Q: The target is the phosphate transport regulator, possibly just one domain of it. Its sequence is: MASNRDFNYFKAFVELSGYSLKAAEILNNNLHNFNVNTIEEKVKEMHNVEHTADLEKHKVMNRLVKEFLPPIEREDIISITENIDDVIDSIEDVLIGIEIYNVQAIRPEIIKFTELIMNCCKSMNSALVEFEHFKKSKTLHDAIVEVNRLEEEGDALYINGVRNLYKTSKDPIELMVWTEIYRLLEKCCDSCEEVANNIENIVMKNS
The starting binder is a 79-residue minibinder: HDDSARRFSDDDDREIMYLLVRILFLLFLLRNNKGNGSRSPRIIRPIFGSLYFLFRRIKRRAKRYSDSDAALLTRRRRR

Predicted structure:
């Protein structure tokens, strides 16, 4: 009570996106140093990040219920908040998939994918940092364009990964498991793009 | 023009349908694999995984609906 004055929704979006970068770092570190015997522990670590982010999401939603003068439409605050949460959930899904499908060895090209996911999260965060001052920002559009460009790289990594998978494997179980893991990886980039596109739409409505 | 709730519902519905089709195909493989006995665990694990993600998507859709309804209801009551 005494420590809070006015709630800043834009700074809350930046804080939420910070959890997405933390999740992406956990994913990347675990794939670089993959150990089947510790993956379950690492999934729990990832879930703690998701849980913390979910608590912050609920703070935003609870404050919005009582808000008389939101800085942008309530629907837009809800959708941005949900979009950022989807990024975090999608990153957690990759690590969960690796554990639950009992992956024993990492295909080497997915390390590039996790690095791309980190870059998507960084560019998304840059867009969210500029979002509070979108009417004056000279760099917001460039950050949005960069997220979209990185998502296109994700599409390419997905297509090339699946093509190589089908050239190098005849095991239908391996094909189904790894196709799904590639799909989960691509969803991370797509989710970042959804945040960026939503920001762009909000800016257009308020300009 | 496009409704944000409709876009979220369409994405969730596609993910749920994808997972249902995936589960059906894995069940078909399991049924056709019973003559090979020892390979069932390799098929069971992906079935379990697909079921887990299916429930995760359904839960997320339900939670998203609840949060959106509460926020929209508050706006209407202000009038």
């Amino acid at each position: 009570m005494a420590s809070n004055r006015d709630f800043n929704y834009f700074k809350a979006f930046v804080e939420l996106s910070g959890y997405s970068l933390k999740a992406a770092e956990i994913l990347n570190n675990n794939l670089h140093n993959f150990n089947v015997n510790t993956i379950e522990e690492k999934v729990k670590e990832m879930h703690n990040v998701e849980h913390t982010a979910d608590l912050e999401k609920h703070k935003v939603m609870n404050r919005l219920v009582k808000e008389f003068l939101p800085p942008i439409e309530r629907e837009d605050i809800i959708s941005i908040t949900e979009n950022i949460d989807d990024v975090i959930d999608s990153i957690e899904d990759v690590l969960i998939g690796i554990e639950i499908y009992n992956v024993q060895a990492i295909r080497p090209e997915i390390i590039k994918f996790t690095e791309l996911i980190m870059n998507c999260c960084k560019s998304m965060n840059s867009a969210l940092v500029e979002f509070e001052h979108f009417k004056k920002s000279k760099t917001l559009h460039d950050a949005i364009v960069e997220v979209n460009r990185l998502e296109e790289e994700g599409d390419a990594l997905y297509i090339n990964g699946v093509r190589n998978l089908y050239k190098t494997s005849k095991d239908p179980i391996e094909l189904m498991v790894w196709t799904e893991i590639y799909r989960l990886l691509e969803k991370c980039c797509d989710s970042c793009e959804e945040v960026a596109n939503n920001i762009e739409n909000i800016v257009m409505k308020n300009s | 023009h496009d409704d944000s709730a409709r876009r979220f519902s369409d994405d969730d519905d596609r993910e749920i349908m994808y997972l249902l089709v995936r589960i059906l195909f894995l069940l078909f493989l399991l049924r056709n694999n019973k003559g090979n006995g020892s390979r069932s665990p390799r098929i069971i694990r992906p079935i379990f995984g697909s079921l887990y993600f299916l429930f995760r998507r359904i839960k997320r859709r339900a939670k998203r609906y609840s949060d959106s309804d509460a926020a929209l209801l508050t706006r209407r009551r202000r009038r």
What does the site look like?

A: It is mostly helical and rich in acid. Asp86, Asp89, Glu92, Asp93, Glu180 and Glu194 supply negative charge, while Ile96, Ile100, Tyr101, Ile173, Met176 and Val177 offer greasy surface. The binder meets it with two helices, many of whose arginines face those acids. Structures and outcomes alike are computed, with binding judged at the predicted interface; nothing here is measured, so real binding remains unknown.

Q: Does mutating glycine 49 to glutamate and arginine 78 to histidine make the binder bind better?

A: No, it is predicted to bind far worse, and the starting design stays the incumbent. Both positions are on helix 2. Gly49 sits near the target's Ile100 and Tyr101; Arg78 hydrogen-bonds to the backbone of Glu67 and lies against Phe68 and Arg74. With both changed, the model finds no reliable placement. A bulky charge replacing glycine beside greasy residues may be one cause, but the pair can't be separated.

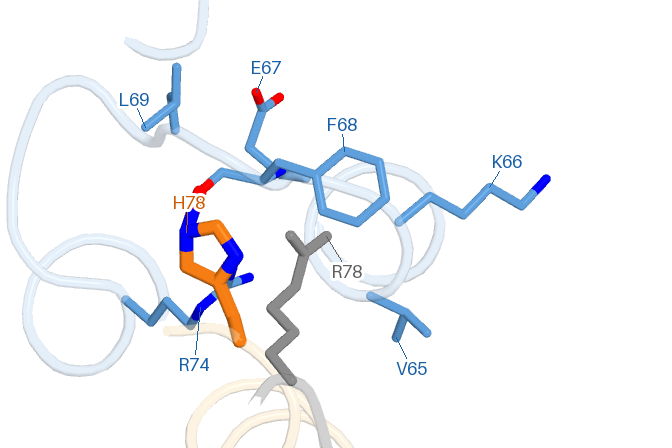
Arginine 78 to histidine, with the old side chain gray, the new one orange and target residues including Glu67, Phe68 and Arg74 blue. Dashes in these pictures mark polar contacts in a single prediction; a bond that most other predictions lack is treated as absent in the text.

Q: Does the candidate with proline 46 to asparagine and arginine 57 to histidine retain less affinity than the incumbent?

A: No, it is predicted to hold more, and it becomes the incumbent. On helix 2, Pro46 touches the target's Val177, whereas Asn46 rests on Tyr101. Arg57 gives up a salt bridge with Asp93, and His57 makes no steady contact. That loss may be affordable because Arg56 and Arg60 also pair with Asp93. Elsewhere, the binder's Phe8 gains contact with Glu82 and Asn83.

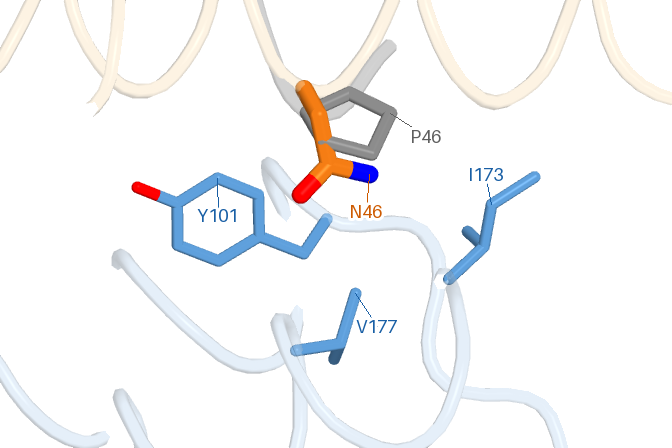
Proline 46 to asparagine, near the target's Tyr101, Ile173 and Val177.

Q: How does the candidate with arginine 56 to threonine, lysine 63 to glutamine, leucine 72 to arginine and arginine 78 to glutamine bind, compared with the incumbent?

A: More weakly, by prediction, so the incumbent stays. All four are on helix 2. Thr56 loses Arg56's salt bridges with Glu92 and Asp93, the likeliest cause, since threonine carries no charge. Residue 63 stays at the edge of contact, and residue 72 has no steady contact either way. Gln78 keeps the bond to Glu67's backbone and adds one to Arg74, yet the set still falls short.

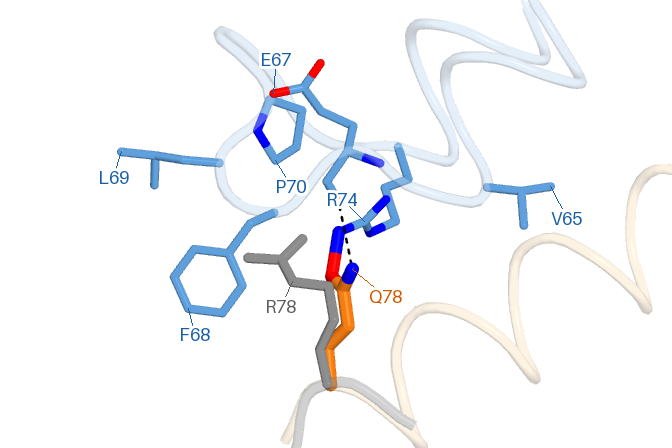
Arginine 78 to glutamine, with target residues including Glu67, Phe68 and Arg74.

Q: Imagine a binder differing from the incumbent only by phenylalanine 53 to glycine and arginine 56 to glutamate. How does its affinity compare?

A: It is predicted to be far lower, and the incumbent stays. On helix 2, Phe53 fills a patch formed by Asp93, Ile96, Gly97 and Tyr101, and Arg56 pairs with Glu92 and Asp93. The changed binder has no trustworthy pose. Glycine has no side chain to fill the patch, and glutamate would probably be repelled by those acids; either could be to blame.

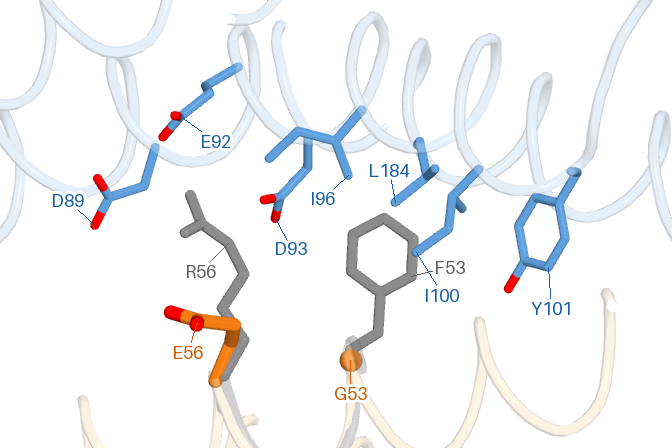
Phenylalanine 53 to glycine and arginine 56 to glutamate, laid onto the earlier pose, near the target's Glu92, Asp93, Ile96 and Tyr101.

Q: If tyrosine 18 to asparagine and tyrosine 52 to methionine were built, would the candidate beat the incumbent?

A: Probably not; it is predicted to fall short, and the incumbent stays. On helix 1, Asn18 keeps the hydrogen bond to Glu180 but loses Tyr18's contact surface on Glu180 and Arg183. On helix 2, Met52 only grazes Ile100, where Tyr52 covers Ile96 and Ile100. Losing two aromatic rings plausibly costs contact area.

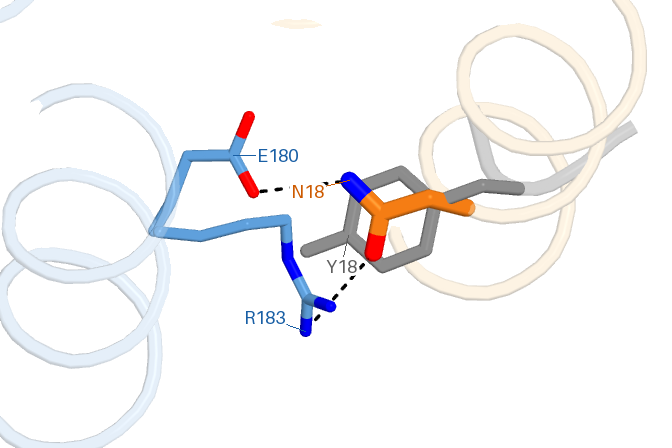
Tyrosine 18 to asparagine, beside the target's Glu180 and Arg183.

Q: Does mutating arginine 22 to serine and phenylalanine 53 to alanine improve binding?

A: No, binding is predicted to be far worse, and the incumbent stays. Arg22, on helix 1, hydrogen-bonds to Met176's backbone and lies along Met176 and Glu180; Ser22 keeps only some contact with Met176. Ala53 merely brushes Ile100 and Tyr101. Both replacements are probably too small for the space they inherit. A new salt bridge from the binder's Arg7 to Glu194 doesn't make up for it.

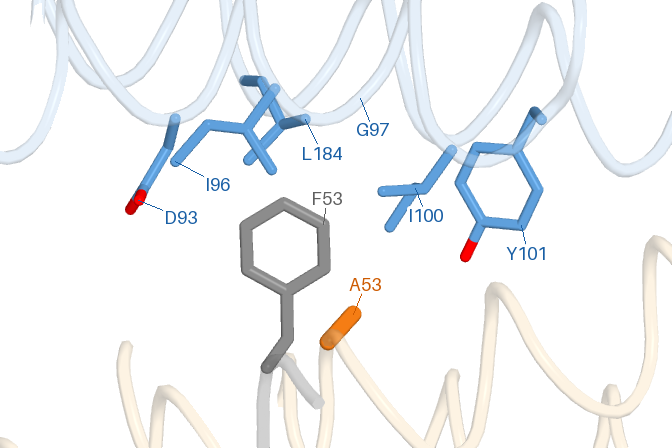
Phenylalanine 53 to alanine, facing the target's Asp93, Ile96, Gly97 and Tyr101.

Q: Does the candidate with aspartate 11 to lysine and leucine 29 to methionine retain less affinity than the incumbent?

A: No, it is predicted to retain more, and it becomes the incumbent. Both are on helix 1. Asp11 pairs with Lys187 but sits near Glu194, a like charge. Lys11 instead forms salt bridges with Asp86 and Glu194, so a positive charge seems to suit this acidic spot. Met29 reaches Pro172, and Ser50 gains a hydrogen bond to Tyr101. How much each mutation contributes is unresolved.

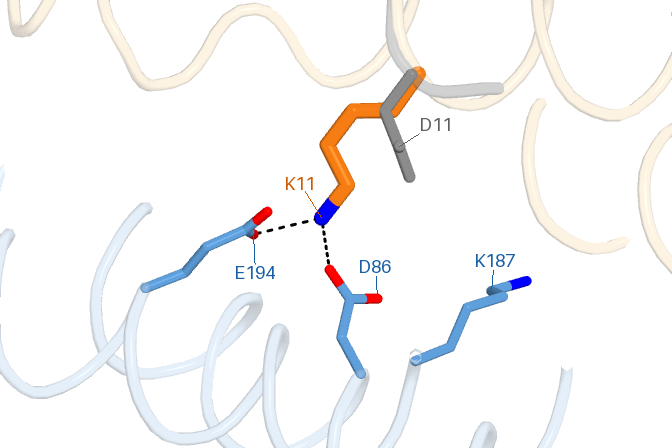
Aspartate 11 to lysine, with the target's Asp86, Lys187 and Glu194.

Q: How does the candidate with asparagine 46 to glutamate and phenylalanine 53 to tyrosine bind, compared with the incumbent?

A: Far more weakly, by prediction, and the incumbent stays. Asn46 rests on Tyr101, and Phe53 fills its patch around Ile96. With both changed, no dependable pose emerges, so there are no new contacts to read. Tyr53 keeps the ring but adds a polar hydroxyl, and Glu46 adds negative charge; the contacts can't say which matters.

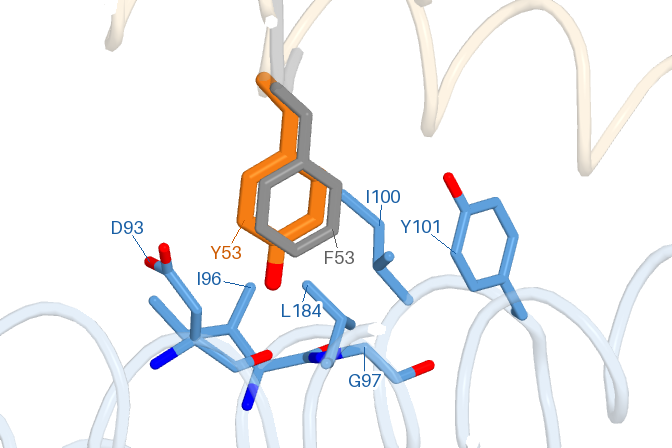
Phenylalanine 53 to tyrosine, laid onto the earlier pose, near the target's Asp93, Ile96 and Tyr101.

Q: Imagine the incumbent changed only by arginine 6 to tyrosine and arginine 39 to glutamate. How does its affinity compare?

A: It is predicted to be roughly unchanged, so the incumbent stays. Residue 6, on helix 1, has no steady contact before or after. On helix 2, Glu39 still touches Ile173 as Arg39 does, though it now sits near Asp171, a like charge. A new salt bridge between the binder's Arg75 and the target's Glu75 may help offset that.

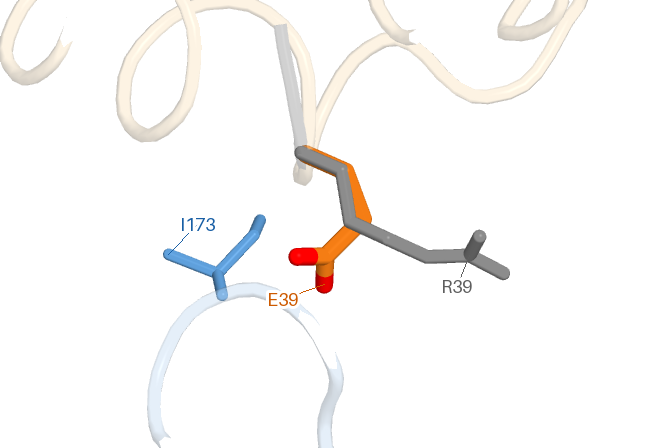
Arginine 39 to glutamate, against the target's Ile173.

Q: If histidine 1 to lysine, arginine 22 to tyrosine, serine 68 to glutamate and threonine 74 to glycine were built together, would they beat the incumbent?

A: Probably not; the candidate is predicted to fall far short, and the incumbent stays. Tyr22 still touches Met176 but loses the backbone hydrogen bond and the contact with Glu180. Glu68, on helix 2, reaches Ile78 but sits near Glu82, a like charge. Gly74 loses most of Thr74's contact with Val65, and terminal residue 1 matters little to the contacts. Uncharged tyrosine may suit Glu180 less well than arginine, but four changes blur the cause.

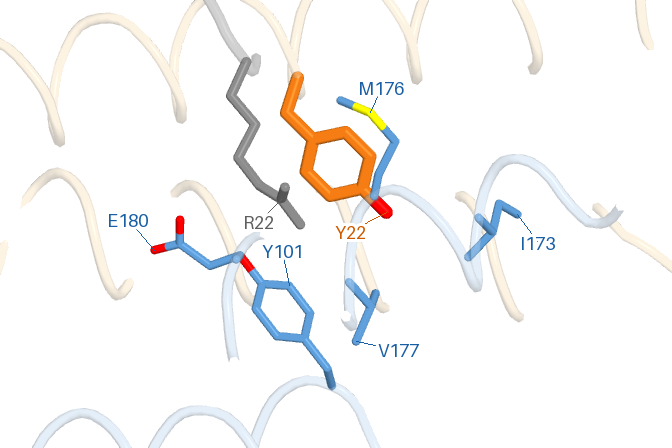
Arginine 22 to tyrosine, near the target's Met176, Val177 and Glu180.

Q: Does mutating aspartate 2 to lysine, arginine 22 to tyrosine, arginine 45 to asparagine and phenylalanine 53 to asparagine make the binder better?

A: No, it is predicted to bind far worse, and the incumbent stays. Three of these positions are substantial contacts: Arg22 on Met176 and Glu180, Arg45 on Asn102 and the backbone of Glu99 and Ile100, and Phe53 in its patch. The model can't place the result reliably. Polar asparagine is a poor match for the greasy part of Phe53's patch, though no single change can be blamed.

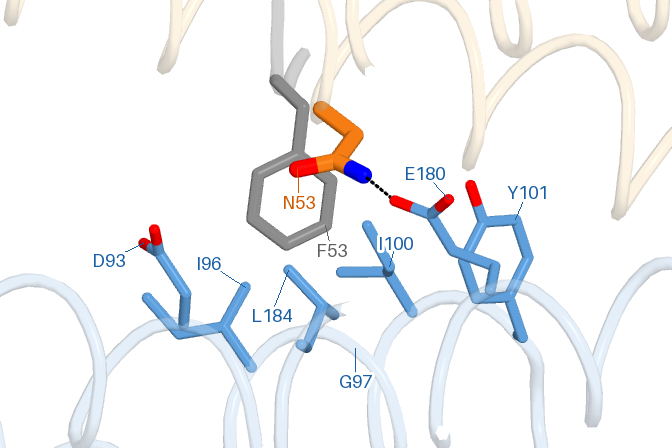
Phenylalanine 53 to asparagine, with target residues including Asp93, Ile96 and Tyr101.

Q: Does the candidate with tyrosine 18 to histidine and serine 50 to asparagine retain less affinity?

A: No, it is predicted to retain about the same, so the incumbent stays. His18 hydrogen-bonds to both Glu180 and Arg183, while Tyr18 bonds only to Glu180. Asn50, on helix 2, keeps Ser50's hydrogen bond to Tyr101 and adds surface contact. Why these gains bring no improvement isn't clear from the contacts.

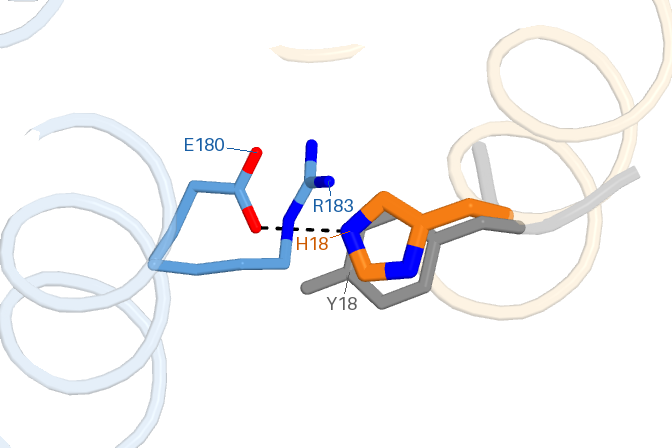
Tyrosine 18 to histidine, beside the target's Glu180 and Arg183.

Q: How does the candidate with aspartate 3 to serine and leucine 72 to tyrosine bind, compared with the incumbent?

A: Just about as well, by prediction; the incumbent stays. Residue 3, near the start of helix 1, goes from no steady contact to a faint one with Glu75. On helix 2, Tyr72 keeps Leu72's contacts with Glu75 and Ile78 and adds Arg74. The larger ring apparently adds little at this edge.

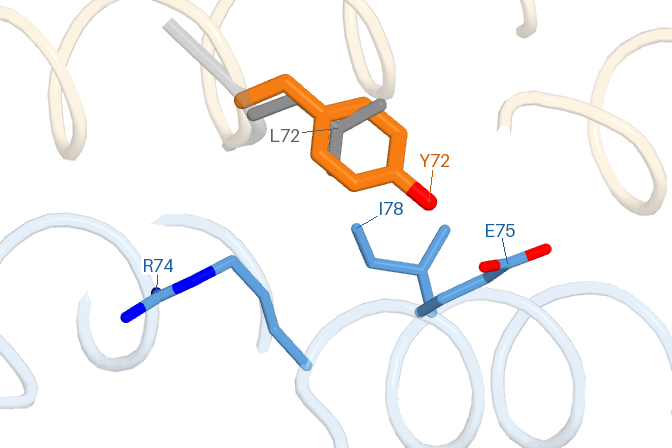
Leucine 72 to tyrosine, with the target's Arg74, Glu75 and Ile78.

Q: Imagine the incumbent with aspartate 3 to tyrosine, arginine 39 to asparagine, arginine 42 to phenylalanine and arginine 45 to tyrosine. How does its affinity compare?

A: It is predicted to be lower, and the incumbent stays. Residue 3 stays out of contact, and Asn39 still touches Ile173. Phe42 also keeps Ile173 but loses the salt bridge with Asp171. Tyr45 keeps Asn102 but loses the bonds to the backbone of Glu99 and Ile100. Removing three positive charges beside an acidic target is a plausible cost.

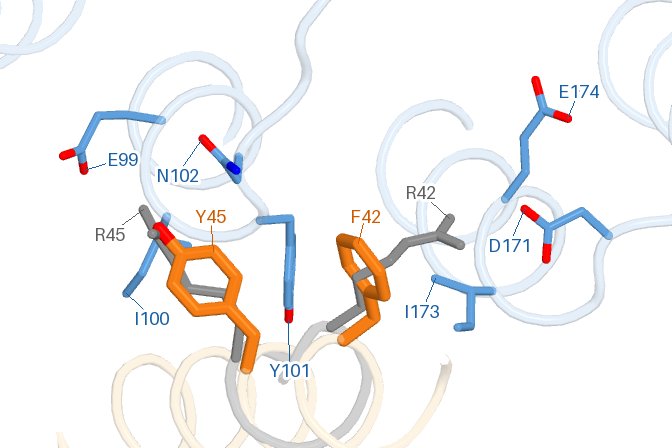
Arginine 45 to tyrosine and arginine 42 to phenylalanine, near the target's Glu99, Ile100, Asn102, Asp171 and Ile173.

Q: If arginine 6 to leucine and arginine 77 to lysine were built, would the candidate beat the incumbent?

A: Probably not; the two are predicted to be even, and the incumbent stays. Neither position, one on each helix, has steady target contact before or after, which fits the flat result.

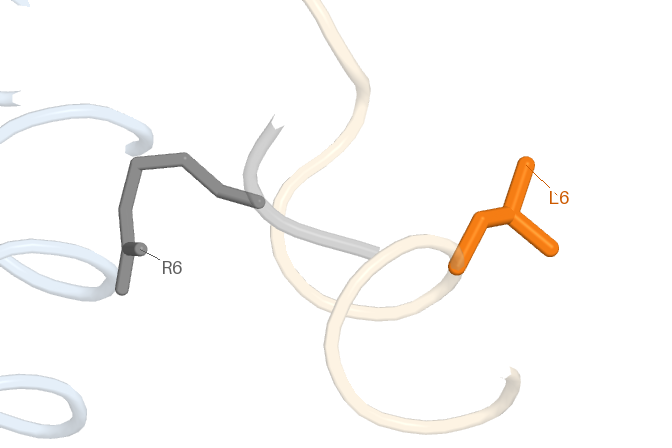
Arginine 6 to leucine, with the old binder laid onto the new pose and no target residue close enough to draw.

Q: Does mutating aspartate 3 to proline and arginine 42 to glutamate improve binding?

A: No, predicted binding stays about the same, and so does the incumbent. Pro3 makes no steady contact. Glu42 keeps Ile173 but gives up the salt bridge with Asp171. The binder's Arg39 now pairs with Asp171 instead, which may explain why the swap is tolerated.

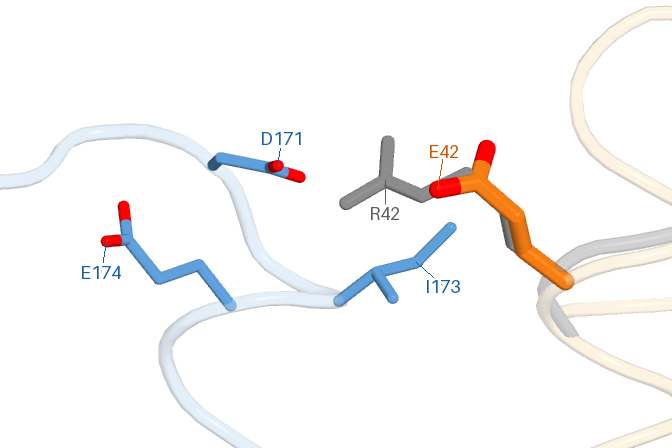
Arginine 42 to glutamate, near the target's Asp171, Ile173 and Glu174.

Q: Does the candidate with arginine 22 to isoleucine and isoleucine 43 to valine retain less affinity?

A: Yes, it is predicted to retain far less, and the incumbent stays. Ile22 still touches Met176 but loses the backbone hydrogen bond and Glu180. Val43, on helix 2, keeps its contact with Ile173. Isoleucine can neither hydrogen-bond through its side chain nor pair with an acid, so position 22 is the likelier culprit, though not a proven one.

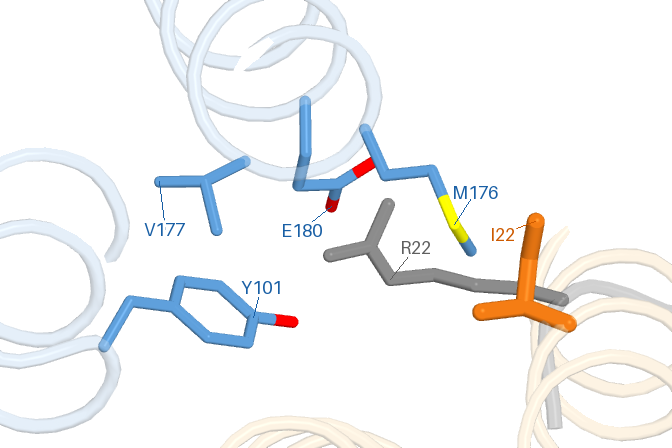
Arginine 22 to isoleucine, with the target's Met176, Val177 and Glu180.

Q: How does the candidate with aspartate 2 to threonine, tyrosine 18 to histidine, aspartate 67 to asparagine and threonine 74 to leucine bind, compared with the incumbent?

A: More tightly, by prediction, and it becomes the incumbent. His18 bonds to Glu180 and Arg183 and lies against both. On helix 2, Asp67 gives up a salt bridge with Lys57 and a hydrogen bond to His58, while Asn67 bonds to Glu82. Removing a negative charge near that acid may help. Leu74 keeps Thr74's contact with Val65, and residue 2 has no steady contact. The credit can't be divided.

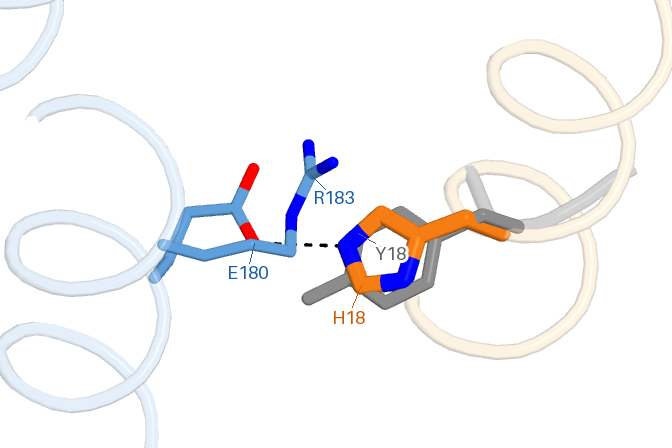
Tyrosine 18 to histidine, beside the target's Glu180 and Arg183.

Q: Which design is best overall?

A: This last incumbent, predicted to bind far better than the start. It carries asparagine 46, histidine 57, lysine 11, methionine 29, threonine 2, histidine 18, asparagine 67 and leucine 74. Its sequence is: HTDSARRFSDKDDREIMHLLVRILFLLFMLRNNKGNGSRSPRIIRNIFGSLYFLFRHIKRRAKRYSNSDAALLLRRRRR

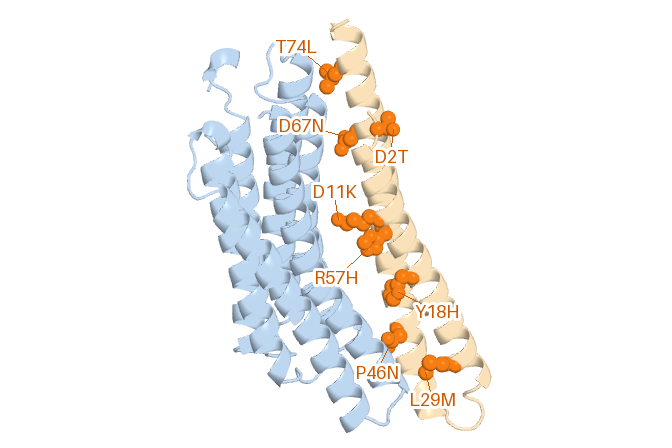
The whole final complex, with the target pale blue, the binder pale orange and side chains that differ from the start shown as orange spheres.

Q: What does this target want from a binder?

A: The predictions favor an aromatic, nonpolar side chain at 53: phenylalanine sits against Asp93, Ile96, Gly97 and Tyr101, and every candidate replacing it falls far behind. They also favor arginine at 22, where serine, tyrosine and isoleucine all appear in much weaker candidates. Those losses always involve companion mutations, so the evidence is consistent rather than isolated.

Positive charge suits the acidic surface. Arginine at 56 faces Glu92 and Asp93, and lysine at 11 meets Asp86 and Glu194. Arginine at 45 reaches the backbone near Ile100, and both candidates that replace it lose ground. Histidine at 18 looks at least as good as tyrosine.

Some places are forgiving. Glutamate is tolerated at 39 or at 42 when the other remains arginine, and positions 6 and 77, which lack steady contact, accept the changes tried. What the predictions advise against is shrinking or polarizing position 53, stripping charge from 22 or 56, and placing new acids close to the target's own without a compensating partner.